# Substitutions in a nanobody designed against a bacterial DUF4253 protein

Target, a bacterial DUF4253 domain-containing protein (possibly a single domain of it): MKVPTKNPYEVLGYFGMGGYNDCPLPAEQIAVAKYWYEKHGAVPAVITYDEIEFYVEKPVQTFEEAKKLAVEHYAFCYDIVDQCYGTFEKLADGLYKNIQWYFWWD

Starting binder, a 113-residue nanobody (VHH): QVQLVESGGGLVQPGRSLRLSCAASGYNVGNNRMAWYRQAPGKQRELVASIRFRDRTEYADSVKGRFTISRDNGKNTVYLQMNSLKPEDTAVYYCNVPIIDYWGQGTQVTVSS

A model of the two together, with the target as the first chain:
Amino acid sequence: MKVPTKNPYEVLGYFGMGGYNDCPLPAEQIAVAKYWYEKHGAVPAVITYDEIEFYVEKPVQTFEEAKKLAVEHYAFCYDIVDQCYGTFEKLADGLYKNIQWYFWWD
Amino acid sequence: QVQLVESGGGLVQPGRSLRLSCAASGYNVGNNRMAWYRQAPGKQRELVASIRFRDRTEYADSVKGRFTISRDNGKNTVYLQMNSLKPEDTAVYYCNVPIIDYWGQGTQVTVSS
């Protein structure tokens, strides 16, 4: 699907996912995605009704940065820790130098 | 630098099995999306199987029940187990990293009597 936007993070507004459980509303998703785009070159690459995958142009290069990023990911998506990785440290390990981020809401 | 090295292709008789391997470097196959595609002469490249976060898998209808995608994170390798091979499975099989649209060189599978 092609959408008419110059800002990759705005694509989240066209798909309308969210608004259930702890999944952020589209406007909140766009705000967070804009922040990550500016810091990491992260852009949405796969969007479904309950999943988002990002391509990350500038992945974190240290484990300390990965731990800080893991806190941000948890705030965006509790399920990625609570139901998937299990701990912040495991999430941080998954983020370290990784060009792909994954989010899922139950 | 991402590299994907496919192996395990060959000539086999119908009904036999092959196991393809895709050894990755410069990219962690762990929880990330990986795919196998194939292309027969004169046809478009088609998705065969994909594996993503938490080992969730998808298969083309033509291979369901016969092919299995899997991975070994310790070896950073993705597999395609191909059972009950048919002549129509003859193709070059490619390992793919969808998020960056990166492709291996491919490995030939030929199924003939």
């Amino acid at each position: 699907m092609k959408v008419p936007t110059k800002n990759p993070y705005e694509v989240l507004g066209y798909f309308g996912m969210g608004g259930y459980n702890d999944c952020p509303l589209p406007a909140e998703q766009i705000a967070v995605a804009k922040y990550w785009y500016e810091k990491h070159g992260a852009v949405p690459a796969v969007i479904t009704y309950d999943e988002i995958e990002f391509y990350v142009e500038k992945p974190v290069q240290t484990f300390e940065e990965a731990k800080k990023l893991a806190v941000e990911h948890y705030a965006f998506c509790y399920d990625i820790v609570d139901q998937c990785y299990g701990t912040f440290e495991k999430l941080a390990d998954g983020l370290y130098k990784n060009i792909q981020w994954y989010f899922w809401w139950d | 630098q991402v590299q994907l090295v496919e192996s395990g292709g060959g000539l086999v008789q119908p009904g036999r099995s092959l196991r393809l391997s895709c050894a990755a470097s410069g990219y962690n196959v762990g929880n990330n999306r990986m795919a196998w595609y194939r292309q027969a002469p004169g046809k478009q490249r088609e998705l065969v199987a994909s594996i993503r976060f938490r080992d969730r898998t998808e298969y083309a209808d033509s291979v369901k029940g016969r092919f299995t995608i899997s991975r070994d994170n310790g070896k950073n390798t993705v597999y395609l187990q191909m059972n009950s091979l048919k002549p129509e499975d003859t193709a070059v099989y490619y390992c793919n990293v969808p998020i960056i649209d990166y492709w291996g060189q491919g490995t030939q599978v030929t199924v003939s009597s």

The site on the target comprised strand residues A45, V46, E51, E53, F54, Y55, Q100 and Y102, helical residues I80, Q83, C84 and Y85, and loop residues K97, N98 and I99. Both chains are numbered sequentially, without an antibody numbering scheme.

All structures and binding effects described here were computed, not measured. Each mutant was made from the running best, initially the starting binder, and compared with it.

## 1. R56S/I100W

Binder R56 (CDR2) became a small polar serine, and I100 (CDR3) a bulky tryptophan. Neither had assignable contacts, because the starting binder could not be placed reliably on the target. The predicted outcome was a loss of affinity. The mutant also lacked a reliable placement, leaving no structural explanation, and was dropped.

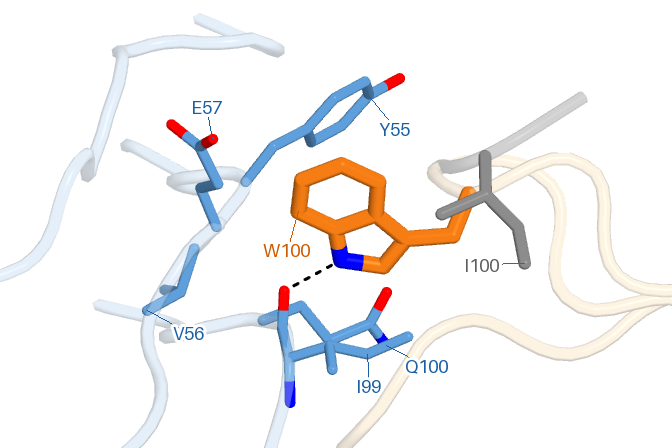
I100W near target Y55, I99 and Q100, with the old side chain in gray, the new one in orange and target residues in blue. Dashes in these pictures mark polar contacts in a single prediction; some don't hold up in repeat predictions, and the text doesn't count them.

## 2. N32M/I100N

This mutant added a hydrophobic side chain at position 32 in CDR1 and a polar one at position 100 in CDR3, where contacts were still undefined. It was predicted to outperform the running best, and both substitutions were kept.

A defined binding mode emerged, with M32 against target I99 and Q100, and N100 against target Y55. Methionine may have supplied a flexible nonpolar anchor, although the two contributions could not be separated.

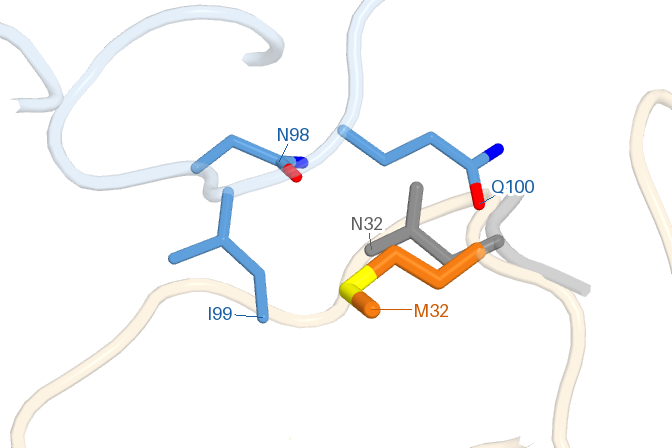
N32M beside target N98, I99 and Q100.

## 3. R52K/P98V

Binder R52 (CDR2) formed a salt bridge with target E51, while P98 (CDR3) made no persistent contact. Compared with the running best, the mutant showed a predicted gain in affinity and was carried forward.

K52 retained the salt bridge, and V98 grazed target V46. Binder R33 gained packing against target V46 and a salt bridge to E51, and binder N31 gained a backbone hydrogen bond to target Q100. Binder N28 lost its hydrogen bonds to the backbone of target D93, Y96 and K97. This repositioning of CDR1 may explain the gain, but neither substitution could be credited alone.

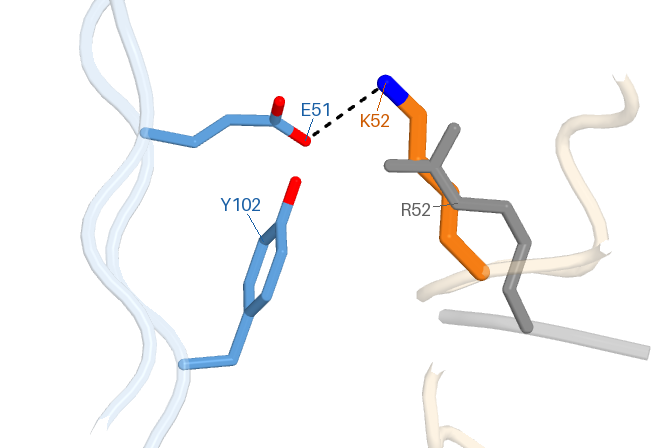
R52K with target E51 and Y102.

## 4. Y27H

Binder Y27 (CDR1) packed against target I99. With the smaller, more polar histidine there, the nanobody was predicted to be a much looser partner, and the mutant was discarded.

H27 still met target I99, but the surrounding changes of mutant 3 were reversed. N28 regained its bonds to the target backbone, while the new contacts of N31 and R33 disappeared. CDR1 appeared to have returned to a less favorable arrangement.

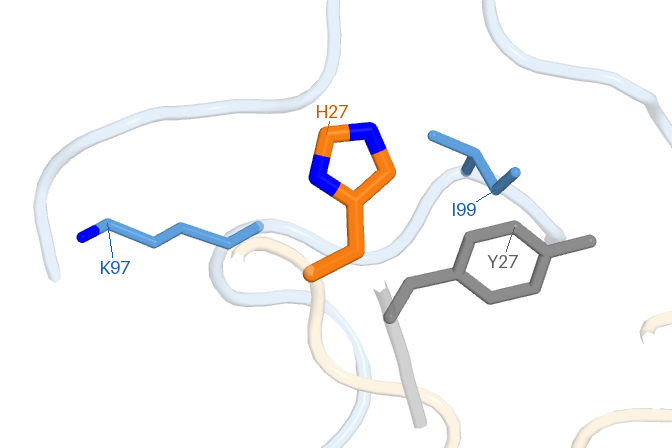
Y27H beside target K97 and I99.

## 5. R33K

Binder R33 (CDR1) formed salt bridges with target E51 and E53, packed against V46 and E53, and made a backbone hydrogen bond to Q100. The predicted verdict for lysine was severe impairment, so arginine stayed.

The mutant had no dependable binding mode despite keeping the positive charge. Arginine's broad guanidinium group can probably span two carboxylates in a way that lysine's single amine cannot.

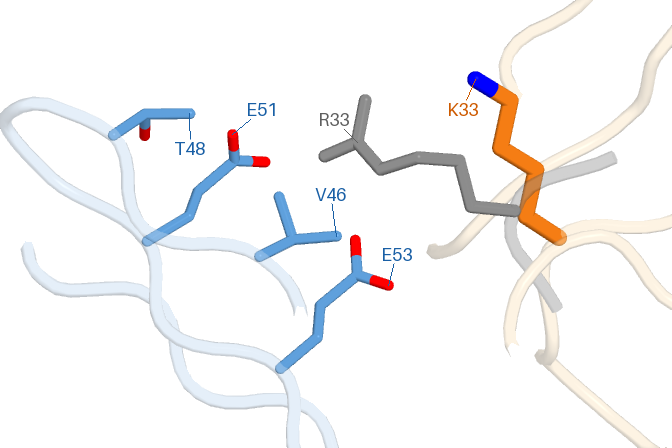
R33K with target V46, E51 and E53.

## 6. Y27H/N28T

Histidine again replaced binder Y27, which rested on target I99, and threonine replaced N28, which had no stable contact. The predicted outcome was a gain of affinity, and the pair entered the running best.

H27 packed against target N98 and I99 and hydrogen-bonded to the backbone of K97 and I99. T28 made no lasting contact, yet it was the only difference from mutant 4. Removing the asparagine may have disfavored the competing CDR1 arrangement, allowing histidine to engage the target loop.

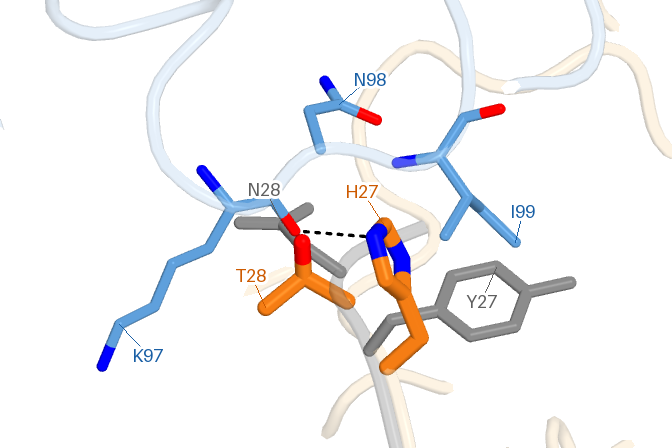
Y27H/N28T alongside target K97, N98 and I99.

## 7. R33K/F53M

Binder R33 bridged target E51 and E53, and F53 (CDR2) sat against target I80, C84, Y85 and Y102. The mutant was predicted to underperform the running best by a wide margin and was rejected. Its placement was uncertain, as with R33K alone, so it revealed little about methionine at position 53.

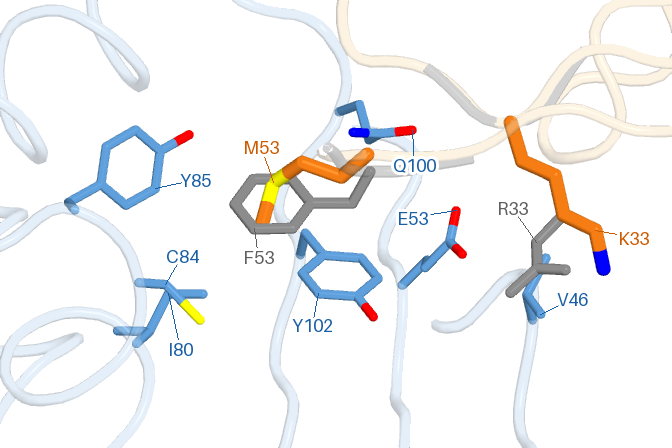
R33K/F53M laid onto the earlier design's pose, with target E53, I80, C84, Y85 and Y102.

## 8. I99L

Binder I99 (CDR3) packed against target A45, Y55, I99 and Q100. Relative to the running best, the leucine mutant showed a predicted loss of affinity and was not kept.

L99 reached only target A45 and Q100. Binder N100 gained contacts with target I99 and Q100, but H27 lost its packing on target N98 and its bond to the I99 backbone, and N31 lost its bond to target Q100. Because the isomers differ only in branching, side-chain shape probably mattered here.

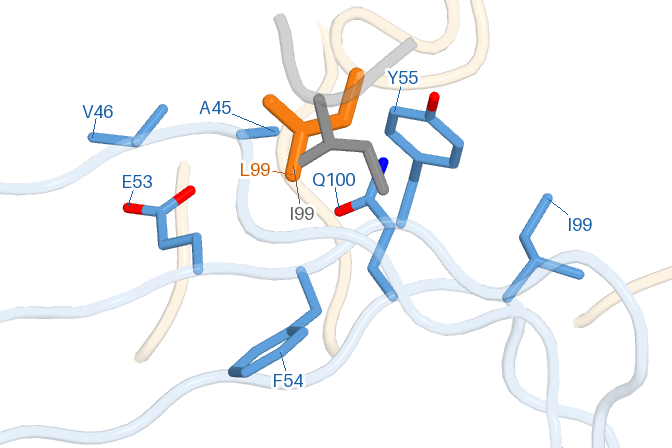
I99L among target A45, Y55, I99 and Q100.

## 9. F53W

Binder F53 occupied the largely nonpolar patch formed by target I80, C84, Y85 and Y102. Tryptophan was predicted to make the nanobody a looser partner, and phenylalanine was retained.

W53 kept three of these neighbors but lost I80, and binder R33 lost its backbone bond to target Q100. The larger ring may have seated less well and shifted the nearby interface.

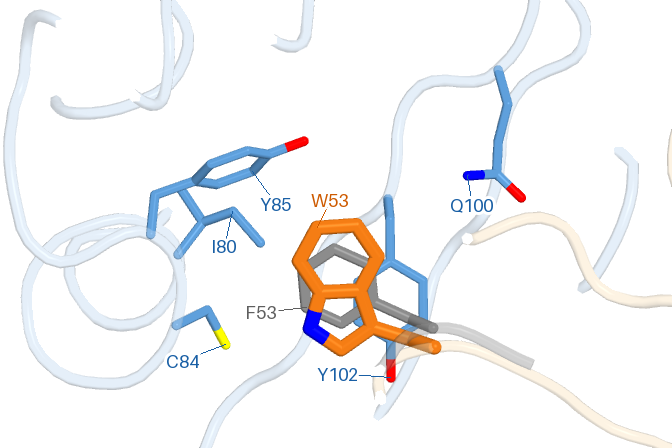
F53W with target I80, C84, Y85 and Y102.

## 10. H27Y/N100I

This mutant restored two starting residues. Binder H27 had packed and hydrogen-bonded along the target's K97–I99 loop, and N100 had lain against target Y55. The predicted verdict was impairment, and the running best stood.

I100 still touched Y55, but Y27 held no consistent contact. Binder I99 exchanged target I99 for E53, and N31 and R33 lost their backbone bonds to target Q100. Loss of the histidine's bonds was a plausible cause, though it was not isolated.

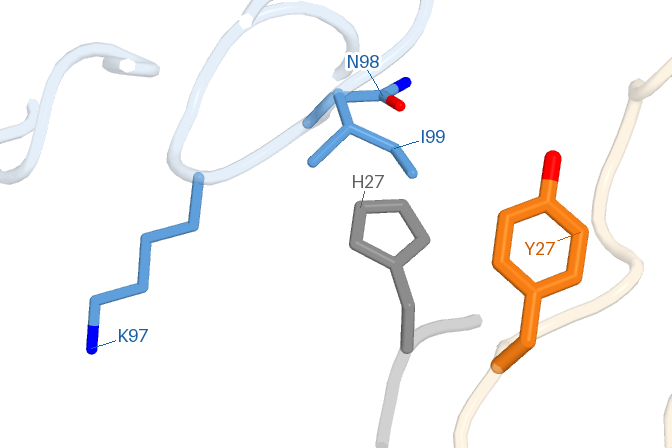
H27Y near target K97, N98 and I99.

## 11. F53Y/R54S

Binder F53 lay in the nonpolar patch, and R54 (CDR2) hydrogen-bonded to the backbone of target Q83. The predicted outcome was a large loss of affinity, and the mutant was set aside.

No convincing binding mode remained. The tyrosine hydroxyl may have been poorly accommodated, or serine may have been too short to reach Q83.

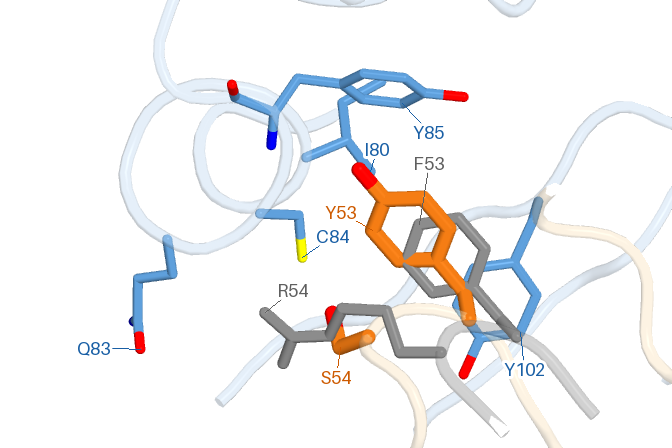
F53Y/R54S with target I80, Q83, C84, Y85 and Y102.

## 12. H27Y/I99L

Binder H27 engaged the target loop, and I99 packed against target A45, Y55, I99 and Q100. The mutant was predicted to fall far below the running best and was dropped.

Y27 only brushed target I99, while L99 lay against target E53, Y55 and Q100. Binder R33 lost its packing on target E53 and its backbone bond to Q100. The loss exceeded that of I99L alone, suggesting that H27 contributed in its own right.

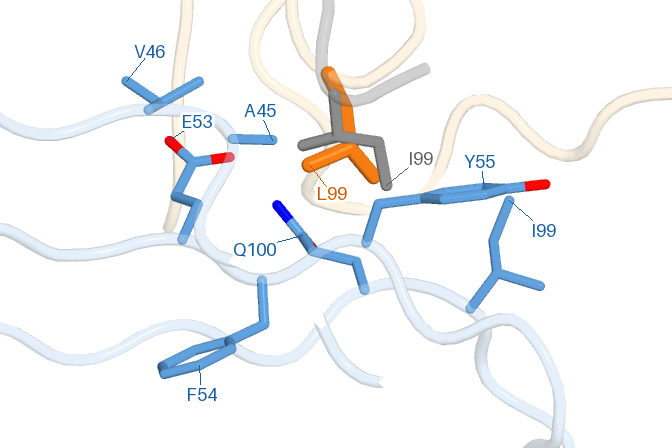
I99L with target A45, E53, Y55 and Q100.

## 13. N100M

Binder N100 rested against target Y55. Compared with the running best, the methionine mutant showed a predicted loss of affinity, so asparagine remained.

M100 touched both target Y55 and I99, but binder H27 lost its packing on target N98 and both bonds to the loop backbone. The longer side chain may have gained its contact by displacing the histidine.

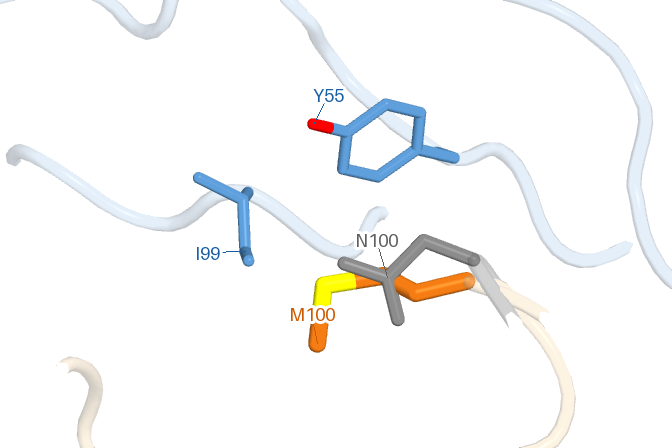
N100M beside target Y55 and I99.

## 14. F53V/R56K

Binder F53 contacted target I80, C84, Y85 and Y102, whereas R56 had no regular partner. These substitutions were predicted to yield a far looser complex and were not adopted.

The mutant could not be positioned with confidence. Valine's inability to cover the patch was the likelier cause, although R56K was not tested alone.

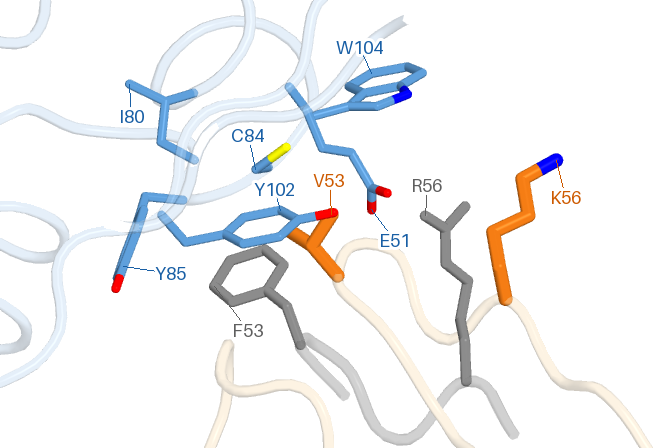
F53V/R56K with target E51, I80, C84, Y85 and Y102.

## 15. K52E/I99Y

Binder K52 paired with target E51, and I99 packed among target A45, Y55, I99 and Q100. The predicted verdict was severe impairment, and neither substitution was kept.

The binding mode became unreliable. Glutamate would be expected to repel E51, and tyrosine may have crowded the space that suited isoleucine.

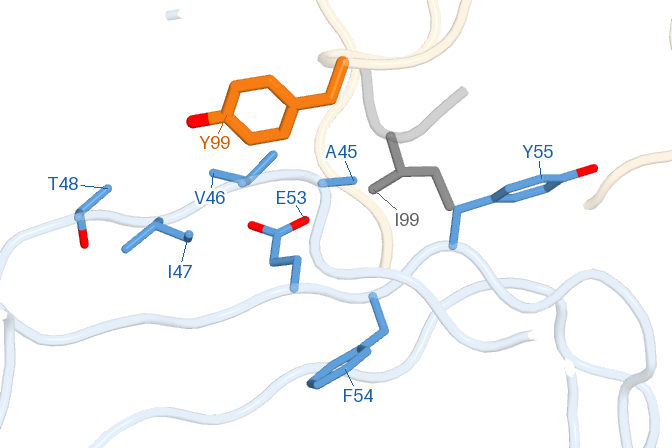
I99Y laid onto the earlier design's pose, near target A45, V46, E53 and Y55.

## 16. H27Q/R33M

Binder H27 bonded to the backbone of target K97 and I99, and R33 bridged target E51 and E53. The predicted outcome was a large loss of affinity, and the mutant was discarded.

No well-defined complex was obtained. Uncharged methionine cannot form either salt bridge, which may have been enough, so the effect of glutamine remained unknown.

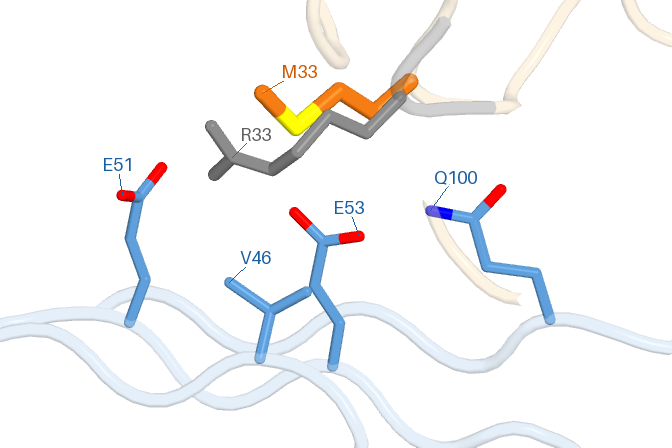
R33M with target V46, E51, E53 and Q100.

## 17. F53A/R56Y

Alanine replaced binder F53 in the nonpolar patch, and tyrosine replaced R56, which lacked a stable contact. The mutant was predicted to perform far worse than the running best and was rejected.

Its placement was again uncertain. Removing the ring probably left the patch uncovered, although a contribution from Y56 could not be excluded.

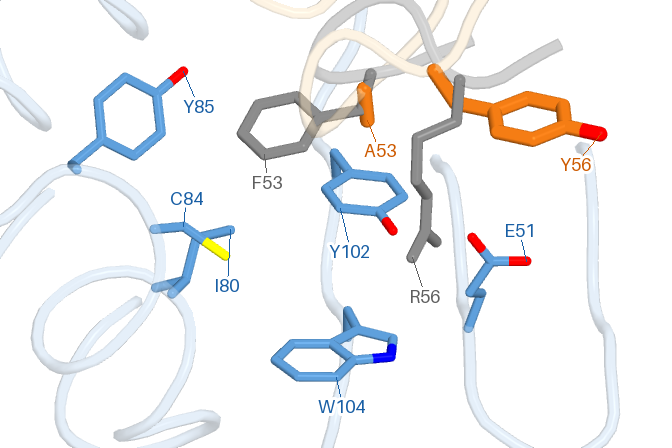
F53A/R56Y with target E51, I80, C84, Y85 and Y102.

## 18. G30S

Binder G30 (CDR1) made no sustained contact with the target. Relative to the running best, the serine mutant showed a predicted gain in affinity and was carried forward.

S30 also stayed clear of the target, while binder H27 traded its bond to the target K97 backbone for one to N98. The contacts did not clearly explain the gain. Serine may have steadied CDR1 by restricting its backbone.

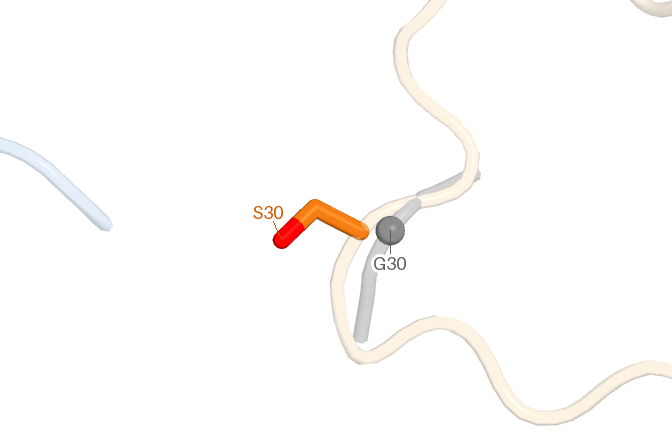
Close-up of G30S, with no target residue near enough to be drawn.

## 19. T28K/R54Y

Binder T28 now lightly touched target N98, and R54 bonded to the backbone of target Q83. The mutant was predicted to be a much looser partner and was not retained.

K28 found no steady partner, Y54 only skimmed target C84, and binder H27 lost its bond to the target I99 backbone. Weaker anchoring by both CDR1 and CDR2 may have contributed.

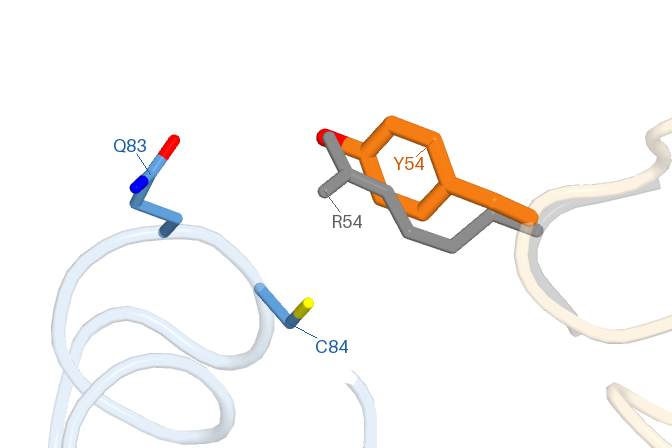
R54Y beside target Q83 and C84.

## Best design and requirements of the site

Mutant 18 was the best design overall. It carried Y27H/N28T/G30S/N32M/R52K/P98V/I100N, had a confidently modelled interface, and was predicted to bind far better than the starting binder.

Final sequence: QVQLVESGGGLVQPGRSLRLSCAASGHTVSNMRMAWYRQAPGKQRELVASIKFRDRTEYADSVKGRFTISRDNGKNTVYLQMNSLKPEDTAVYYCNVVINDYWGQGTQVTVSS

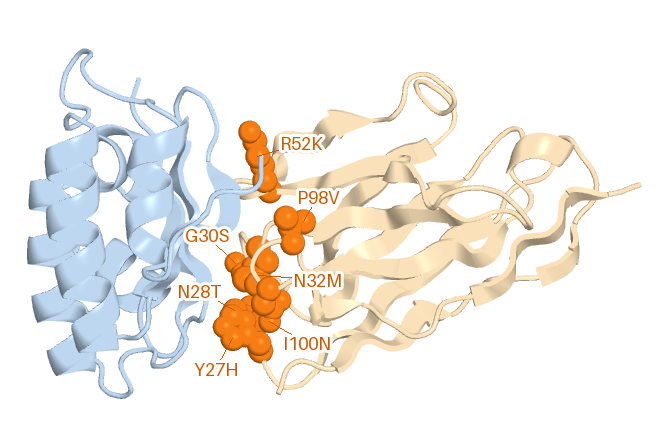
The final complex, with the target in pale blue, the binder in pale orange and side chains that differ from the start as orange spheres.

The predictions favored positive charge opposite the target's acidic pair, with binder R33 bridging E51 and E53 and K52 meeting E51. They favored phenylalanine at binder position 53 for the target's I80/C84/Y85/Y102 patch, next to R54 bonded to the target Q83 backbone. On the CDR3 side, they favored the β-branched I99 against target A45, Y55, I99 and Q100, and the compact N100 against Y55.

The target's N98–I99 loop was best served by binder H27, provided threonine replaced asparagine at position 28. Binder M32 packed against target I99 and Q100, the backbones of N31 and R33 bonded to Q100, and S30 appeared to help indirectly.

The clearest substitutions to avoid were R33K, F53W, I99L and N100M, each predicted to weaken binding on its own. Charge reversal at position 52, small residues at 53 and replacement of R54 were also disfavored, though only in double mutants. Overall, the predictions favored close matching of shape and preservation of the CDR1 hydrogen bonds over added hydrophobic bulk.